Biochemist: One methionine catches my eye, a greasy, flexible side chain on a helical face that also carries many lysines. The target is the 50S ribosomal protein L17 from Candidatus Roizmanbacteria, possibly one domain of it, and the binder is a 63-residue minibinder.
Target sequence: MKHRVAKRKFGYGYDANKMLMRQLCRNFFLEQKVTTTKERAKAMQIAVEKLVSKAKSKTEANKNHILHFFGEVALVDRLFKTVGPAFENINGGYTKMTLLKQRQSDGAMMAQITWAHPLQKKEVKPEIK
Starting binder: SLEEMIKDYDKAEAKLIKELEEKGVEAGNEYFGKDFDSADDALDYMMFEFIAEVEEYLKEHGQ

The predicted pose of the binder on its target:
Amino acid sequence: MKHRVAKRKFGYGYDANKMLMRQLCRNFFLEQKVTTTKERAKAMQIAVEKLVSKAKSKTEANKNHILHFFGEVALVDRLFKTVGPAFENINGGYTKMTLLKQRQSDGAMMAQITWAHPLQKKEVKPEIK
Amino acid sequence: SLEEMIKDYDKAEAKLIKELEEKGVEAGNEYFGKDFDSADDALDYMMFEFIAEVEEYLKEHGQ
């Protein structure tokens, strides 16, 4: 068991970060690209790739985790039916980051995340409300 | 380094998943010092906490 000396402030900004990261990941799986600051793009990239790894193994635990993460059955189905199978033979490197220009408002380096390989499988497109 | 953080997270997650399968949500409660409703809540918490840690690390050490 890991001993917890409480040096990290649990919960400060947690809900806001959770909502933002969920939205970025959701947008990525729907639009297949997302642009944001470099640091947030890297963090999102890590989250997306872990979700893809879980989608490659359709267990009840993985299904429940991804459903808990998004709260949308259609997105869970997309991950397991399309995304997971597309990367079945690859371990890691599911996404790539392309650096963009600095944002003028604050000088932040911007980056775009896309899939590293085409997803193309013959799947029924989900209708999203 | 970021790559070491990711490898450490993957190992810790795999261990926690195994303990959750054996002991249920109690493993997550012990690991985080929290009172989770389910194993899925504990895993969700672990992932979001790690993502926040990555962002903070990059803010302090990435240029």
That methionine is the target's M21. What surrounds it?

Structural biologist: The target's helices also offer A43 and I46 as small or greasy surface, K50 and K54 as positive charge, and Y14, H65, H68 and F69 as rings. The structures and all the binding outcomes we discuss are computed, not measured: they rest on calculated interface scores rather than experimental data. The starting binder, our first lead, has no reliably placed docking arrangement, so we can't say what its residues touch.

Biochemist: Then take two positions late in the binder's helix 3: E55→L, which swaps charge for grease, and L58→F, which adds a ring. How does the pair fare?

Structural biologist: The calculation disfavors this variant, so the starting design remains the current lead. Neither L55 nor F58 gains a dependable contact, because the docking is unsettled here too. That leaves nothing to explain the result, and the two substitutions can't be separated.

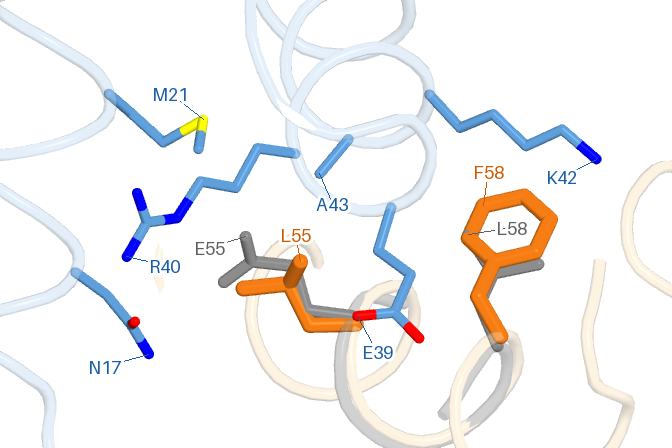
Close-up of E55→L and L58→F near target residues M21, E39, R40 and A43, with old side chains in gray, new ones in orange and the target's residues in blue. These views use one predicted model apiece and draw its polar contacts as dashes; only those that persist from model to model count as bonds in the text.

Biochemist: Next, E13→D in helix 1 keeps the negative charge on a shorter side chain, while F50→V in helix 3 trades a ring for a small branched group. Were the old residues touching anything?

Structural biologist: Nothing we can trust. This variant is predicted to bind more weakly than the current lead, which stays in place. D13 and V50 have no reliable partners either, so the cause stays open.

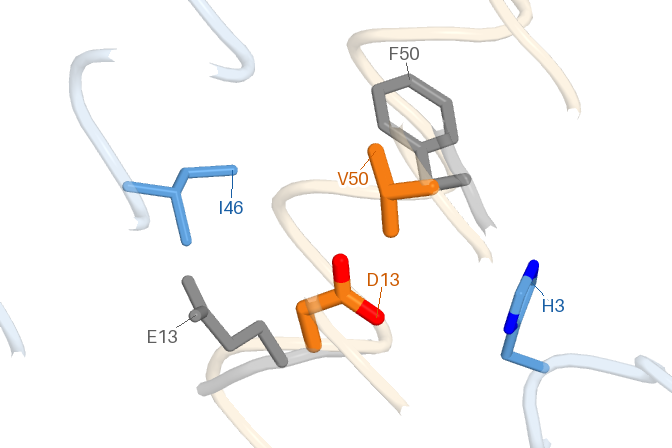
Close-up of E13→D and F50→V near target residues H3 and I46.

Biochemist: What if E13→D comes instead with F32→Y, which adds a hydroxyl to a ring in helix 2?

Structural biologist: Again the old residues have no dependable contacts to lose. The modelled interface deteriorates, and the lead is unchanged. E13→D has now appeared in two disfavored pairs, but each time with a partner, so it can't be blamed alone. The docking is too uncertain to supply a reason.

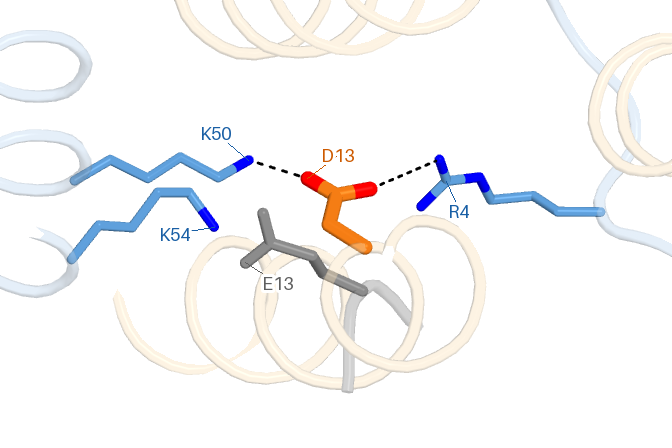
Close-up of E13→D near target residues R4, K50 and K54.

Biochemist: Consider I6→F in helix 1, which enlarges a greasy side chain, and F48→D in helix 3, which puts a negative charge where a ring was.

Structural biologist: The starting pair can't be assigned contacts. With both changes the design is disfavored by the calculation and isn't carried forward. F6 and D48 aren't placed with confidence, so whether the larger ring or the new charge matters more is unknown.

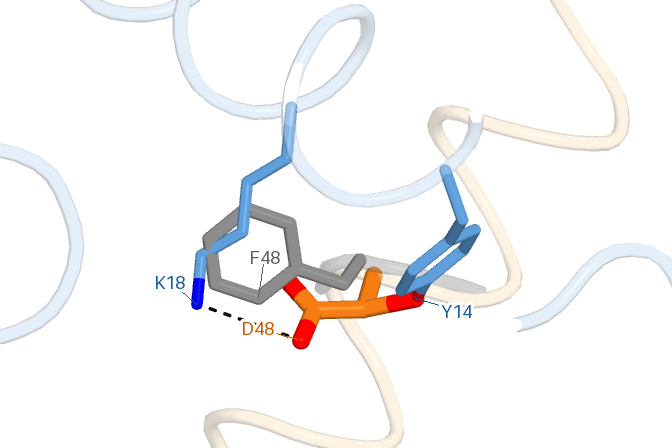
Close-up of F48→D near target residues Y14 and K18.

Biochemist: Now I17→Q in helix 1 makes a greasy position polar, and I51→G in helix 3 removes a side chain altogether.

Structural biologist: Neither isoleucine has a trustworthy contact in the lead. The variant is predicted to bind more weakly, and the starting design is kept. Glycine tends to loosen helices, which may contribute, but no settled contact tests that idea.

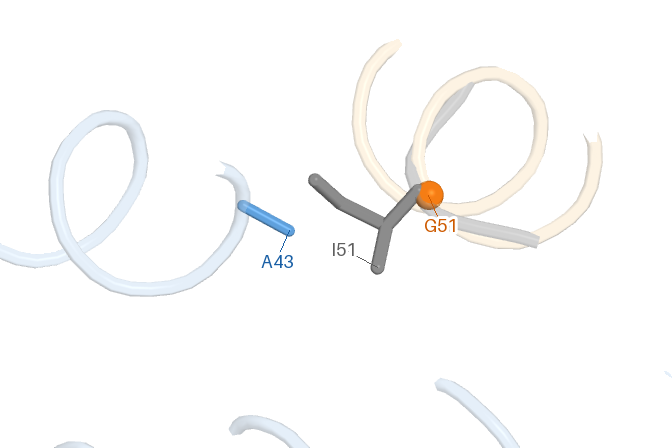
Close-up of I51→G near target residue A43.

Biochemist: Back to 51 and 55 in helix 3. I51→L reshapes a greasy side chain, and E55→M replaces a charge with a long, flexible, greasy one. Both old residues lack assignable contacts. What happens?

Structural biologist: The modelled interface improves greatly, and both substitutions are carried forward. The docking is now well defined. L51 sits against the target's M21, A43 and I46, while M55 meets M21, E39, R40 and A43. Greasy side chains probably suit M21 and its neighbors, though the two changes came together and share the credit.

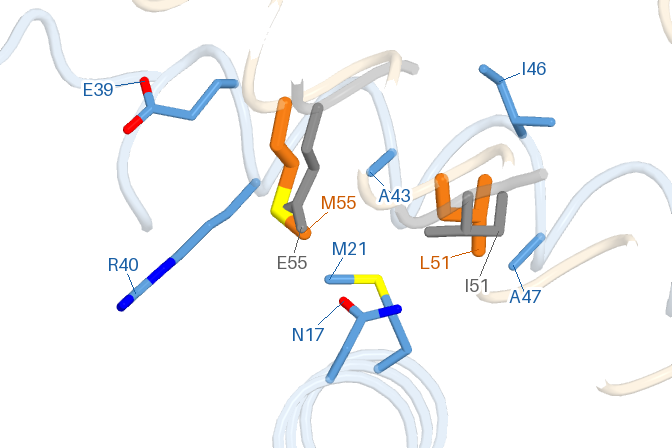
Close-up of I51→L and E55→M near target residues M21, E39, R40, A43 and I46.

Biochemist: With that as the current lead, try L51→M, which is still greasy but longer, and E60→N near the end of helix 3. L51 touches M21, A43 and I46; E60 touches nothing steadily.

Structural biologist: This one is predicted to bind far more weakly, so L51 and E60 stay. M51 keeps M21 and A43 but exchanges I46 for A47, and N60 remains without a contact. Elsewhere L43 reaches H65, M47 reaches K50, and the backbone of Q63 hydrogen-bonds to K38. The contacts don't account for such a large loss.

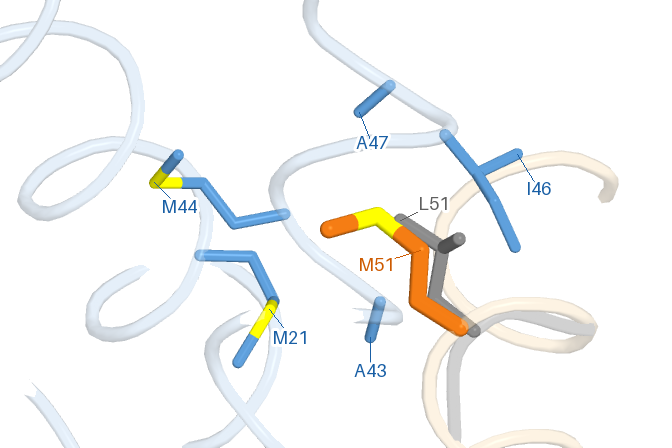
Close-up of L51→M near target residues M21, A43, I46 and A47.

Biochemist: How about Y31→R in helix 2 with M55→Y in helix 3? Y31 lies against the target's H3, and M55 against M21, E39, R40 and A43.

Structural biologist: The modelled interface deteriorates sharply, and the current lead stands. R31 finds no steady partner. Y55 keeps E39 and R40 but loses M21 and A43, perhaps because a bulky ring fits there less easily than a flexible methionine. The whole docking also shifts: E13 loses its salt bridge with K50, F48 its backbone hydrogen bond to N17, and L51 trades A43 for A47. No single change can be held responsible.

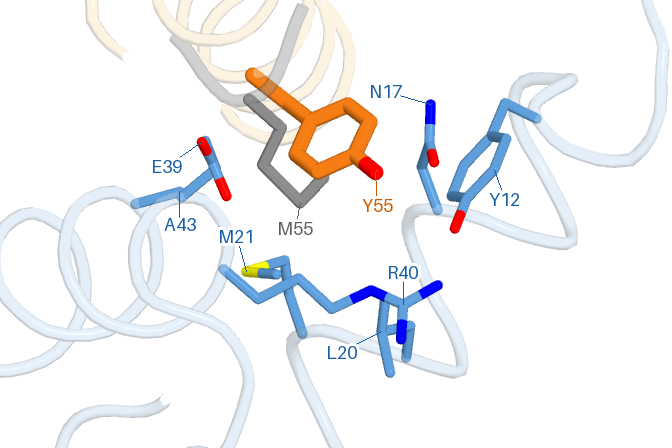
Close-up of M55→Y near target residues M21, E39, R40 and A43.

Biochemist: Then L58→Y with E60→D. L58 rests on the target's E39 and K42, and E60 has no steady contact. Does a larger, partly polar ring help at 58?

Structural biologist: The calculation disfavors the pair, and the lead is retained. Y58 holds E39 and K42 and adds K38, while D60 stays unengaged. E49 also meets Y14, and V54 meets A43. More contacts, yet a poorer prediction: the contact pattern doesn't explain it.

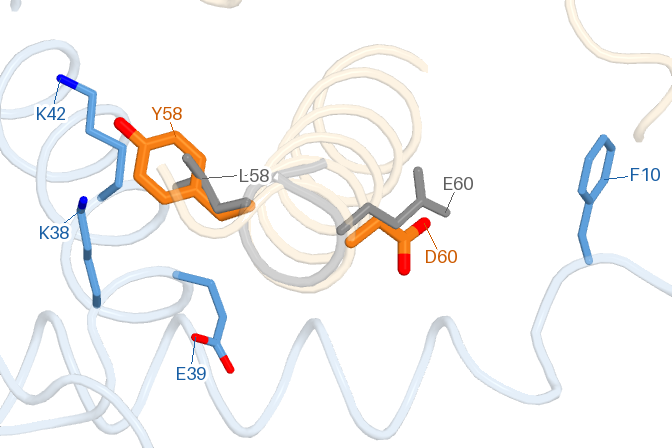
Close-up of L58→Y and E60→D near target residues K38, E39 and K42.

Biochemist: Next, Y9→F in helix 1 removes a hydroxyl from a residue lying against K50, and A52→P goes into the middle of helix 3, where A52 makes only slight contact with N17.

Structural biologist: That variant is predicted to bind much more weakly and is set aside. The dependable docking disappears, so neither F9 nor P52 has contacts to describe. Proline commonly disrupts the middle of a helix, a plausible reason here, but the loss of the tyrosine hydroxyl isn't tested separately.

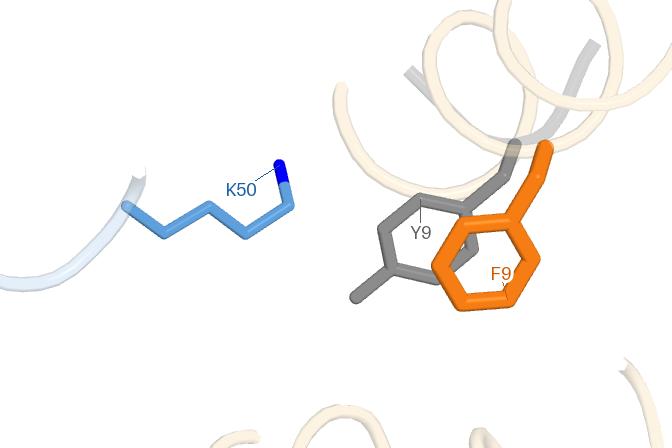
Close-up of Y9→F near target residue K50.

Biochemist: Two gentle changes now, both in helix 3: D40→E lengthens an acid that sits against H68, and Y45→F drops the hydroxyl from a ring resting on Y14.

Structural biologist: The calculation sees essentially no difference, so the current lead isn't replaced. E40 still meets H68. F45 contacts F10, G11 and Y14, and its backbone hydrogen-bonds to Y14; the side chain of E49 also bonds to the backbone of G11. Keeping the acid and the aromatic ring probably preserves what these positions offer.

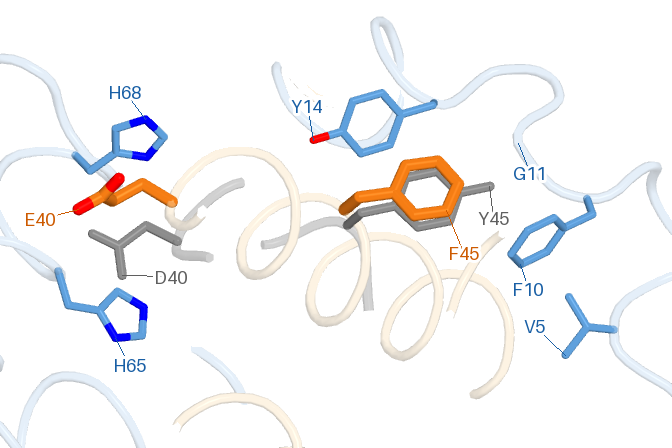
Close-up of D40→E and Y45→F near target residues F10, G11, Y14 and H68.

Biochemist: Let's revisit F48→D, now with E53→F, both in helix 3. F48 lies against Y14, K18, M21 and F69, with a backbone hydrogen bond to N17. E53 has no steady contact.

Structural biologist: The modelled interface becomes much worse, and F48 and E53 are kept. D48 forms a salt bridge with the target's R22 and still meets Y14 and K18, but M21 and F69 are lost, as is the bond to N17. F53 gains nothing. The docking shifts, and D44 also pairs with R22. Aspartate likely can't replace the greasy contact at 48, although the pairing leaves some doubt.

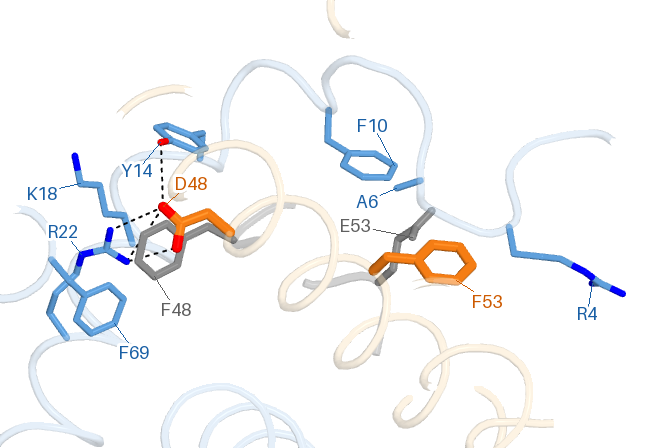
Close-up of F48→D and E53→F near target residues Y14, K18, R22 and F69.

Biochemist: What about reversing a charge with E13→K in helix 1, alongside Y45→Q in helix 3? E13 forms a salt bridge with K50, and Y45 rests on Y14.

Structural biologist: The pair is strongly disfavored by the calculation and goes no further. The settled docking is lost, so K13 and Q45 have no assignable contacts. A lysine facing K50 should repel it, a likely contributor, though the change at 45 can't be separated from it.

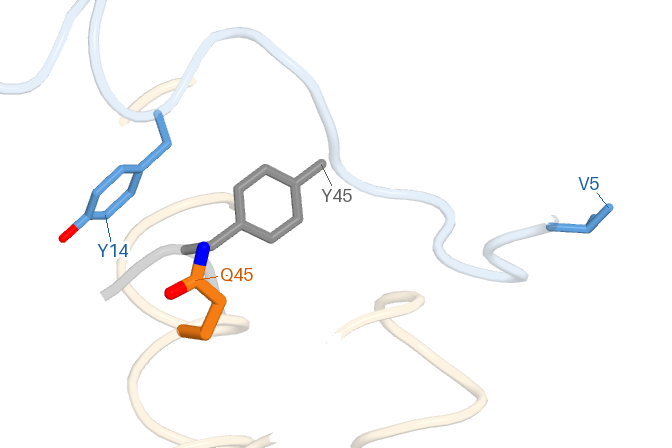
Close-up of Y45→Q near target residues V5 and Y14.

Biochemist: Now remove two acids from helix 3: D41→L, where D41 hydrogen-bonds to H68, and E49→V, where E49 has only a faint contact with K9 and Y14.

Structural biologist: This variant is predicted to bind far more weakly, leaving the lead as it was. L41 still lies against H68, but the hydrogen bond is gone; V49 turns to R8, and D44 gains a salt bridge with K18. Leucine's side chain can't hydrogen-bond, which may explain part of the loss, though not separately from E49→V.

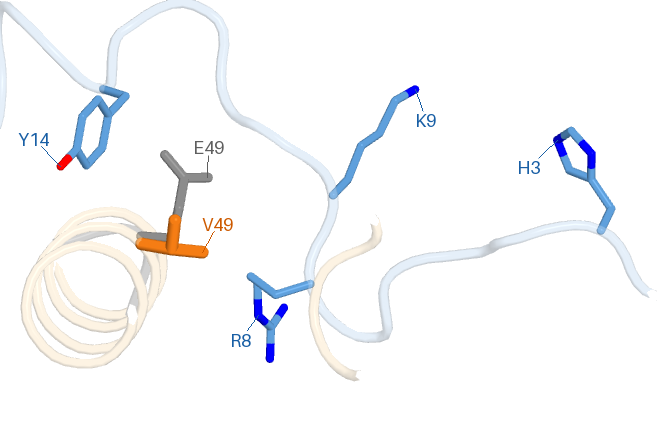
Close-up of E49→V near target residues R8, K9 and Y14.

Biochemist: Try F32→M in helix 2 with L51→D in helix 3. F32 has no steady target contact, while L51 sits against M21, A43 and I46.

Structural biologist: The prediction drops steeply, and neither substitution is adopted. No reliable docking remains for M32 or D51. A charged aspartate is probably a poor match for the greasy surface around M21, but the change at 32 came with it.

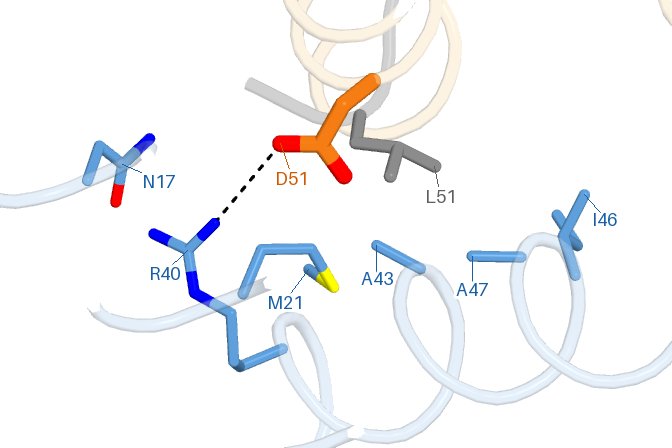
Close-up of L51→D near target residues M21, A43, I46 and A47.

Biochemist: Consider I17→E in helix 1, at a position without a steady contact, and F48→L in helix 3. F48 covers Y14, K18, M21 and F69, and its backbone bonds to N17.

Structural biologist: The calculation strongly favors this variant, which becomes the current lead with E17 and L48 carried forward. E17 forms a salt bridge with K54, as opposite charges would suggest. L48 keeps Y14, K18, M21 and the backbone bond to N17 but gives up F69, while L43 gains H65. The gain belongs to the pair, not to either change alone.

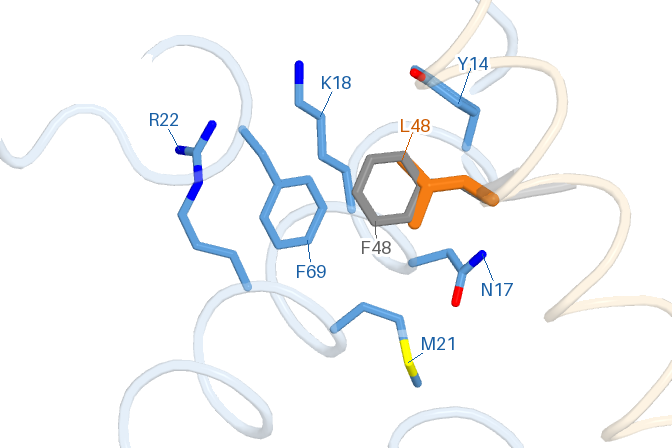
Close-up of F48→L near target residues Y14, N17, K18, M21 and F69.

Biochemist: On this new lead, take Y31→K in helix 2 and D40→N in helix 3. Y31 now lacks a steady contact; D40 hydrogen-bonds to H65 and lies against H65 and H68.

Structural biologist: The modelled interface deteriorates markedly, so Y31 and D40 remain. K31 finds no partner. N40 still meets both histidines but loses the hydrogen bond to H65, and the docking shifts. D44 and L48 reach F69 and E49 pairs with K18, while E13 loses K50, Y45 loses F10 and M47 loses A47. Losing the negative charge at 40 may weaken its match to the histidines, but two changes were made.

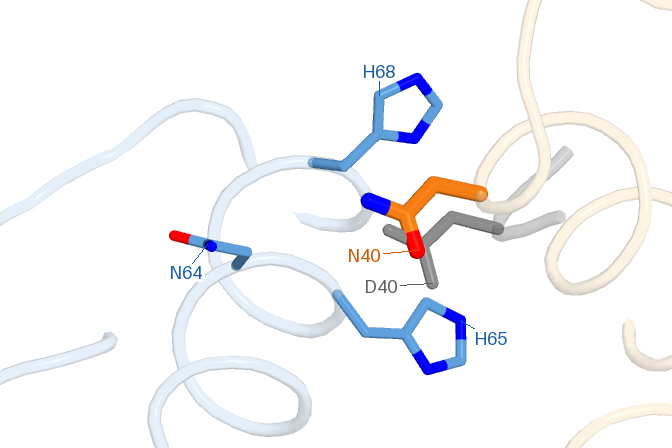
Close-up of D40→N near target residues N64, H65 and H68.

Biochemist: And D40→N paired instead with K23→H, near the end of helix 1, where K23 has no steady target contact? D40 still has its hydrogen bond to H65 and its contacts with both histidines.

Structural biologist: It is predicted to bind more weakly, by a smaller margin than the previous variant, and the lead holds. N40 again keeps H65 and H68 but not the hydrogen bond, and H23 stays without a contact. That repeated loss makes D40→N a reasonable suspect, not a proven cause.

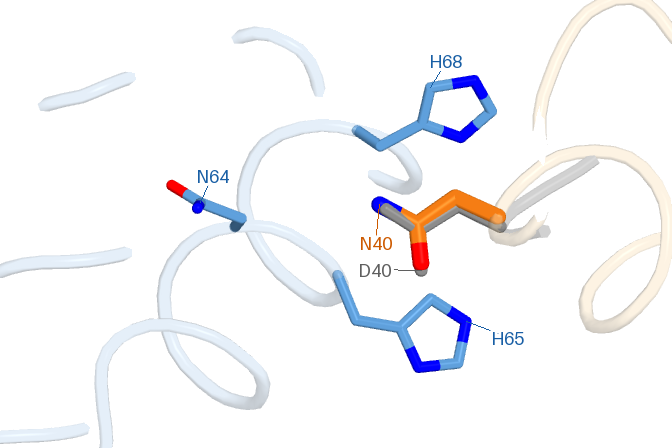
Close-up of D40→N near target residues H65 and H68, in the variant that also carries K23→H.

Biochemist: Then Y45→G and V54→Y, both in helix 3. Y45 rests on F10 and Y14, with a backbone hydrogen bond to Y14; V54 sits against I46.

Structural biologist: The calculation heavily disfavors the combination, and the current lead is kept. The reliable docking vanishes, so G45 and Y54 can't be given contacts. Glycine has no side chain to cover F10 and Y14, a likely part of the problem, while the effect of the larger residue at 54 remains unseparated.

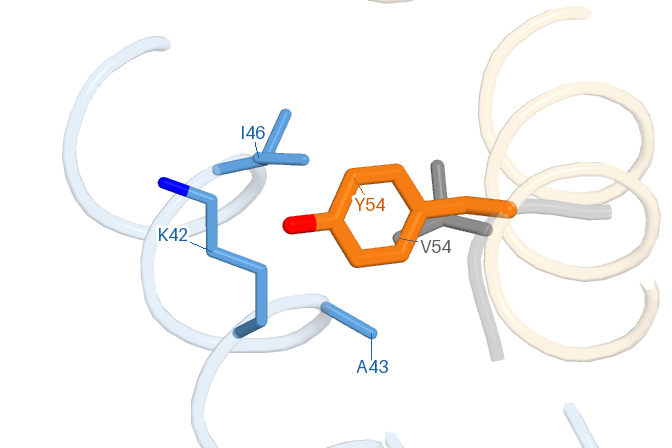
Close-up of V54→Y near target residues K42, A43 and I46.

Biochemist: So which design ends up as the overall best?

Structural biologist: The one carrying I17→E, F48→L, I51→L and E55→M, which is predicted to bind far more tightly than the start.
Final binder: SLEEMIKDYDKAEAKLEKELEEKGVEAGNEYFGKDFDSADDALDYMMLEFLAEVMEYLKEHGQ

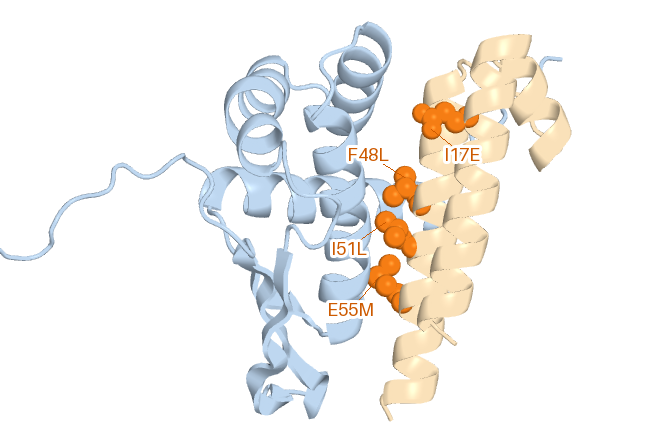
The whole final complex, with the target in pale blue, the binder in pale orange and the side chains that differ from the start as orange spheres.

Biochemist: What, then, does this target want from a binder?

Structural biologist: The predictions favor a greasy center on helix 3. L48, L51 and M55 gather around the target's M21, with A43 and I46 close by; I6 and V54 add to I46, and L58 covers E39 and K42. Leucine at 51 and methionine at 55 belong to the favored design, whereas the glycine, methionine and aspartate tried at 51, and the leucine and tyrosine tried at 55, all came in disfavored pairs. Aspartate at 48 also fared poorly twice, each time with a partner.

Biochemist: And around that center?

Structural biologist: The predictions favor acids facing the lysines: D10 and E13 pair with K50, and E17 with K54. Reversing the charge at 13 looks risky. Toward the histidines, D40 bonds to H65, and D41 and D44 to H68; glutamate at 40 seems tolerated, asparagine less so. At 45 an aromatic ring suits F10 and Y14, with phenylalanine about as good as tyrosine, while glutamine and glycine appeared only in strongly disfavored pairs. The predictions also lean against proline within helix 3. Because every variant changed two residues, these are leanings rather than isolated effects, and whether any of these designs really binds is unknown.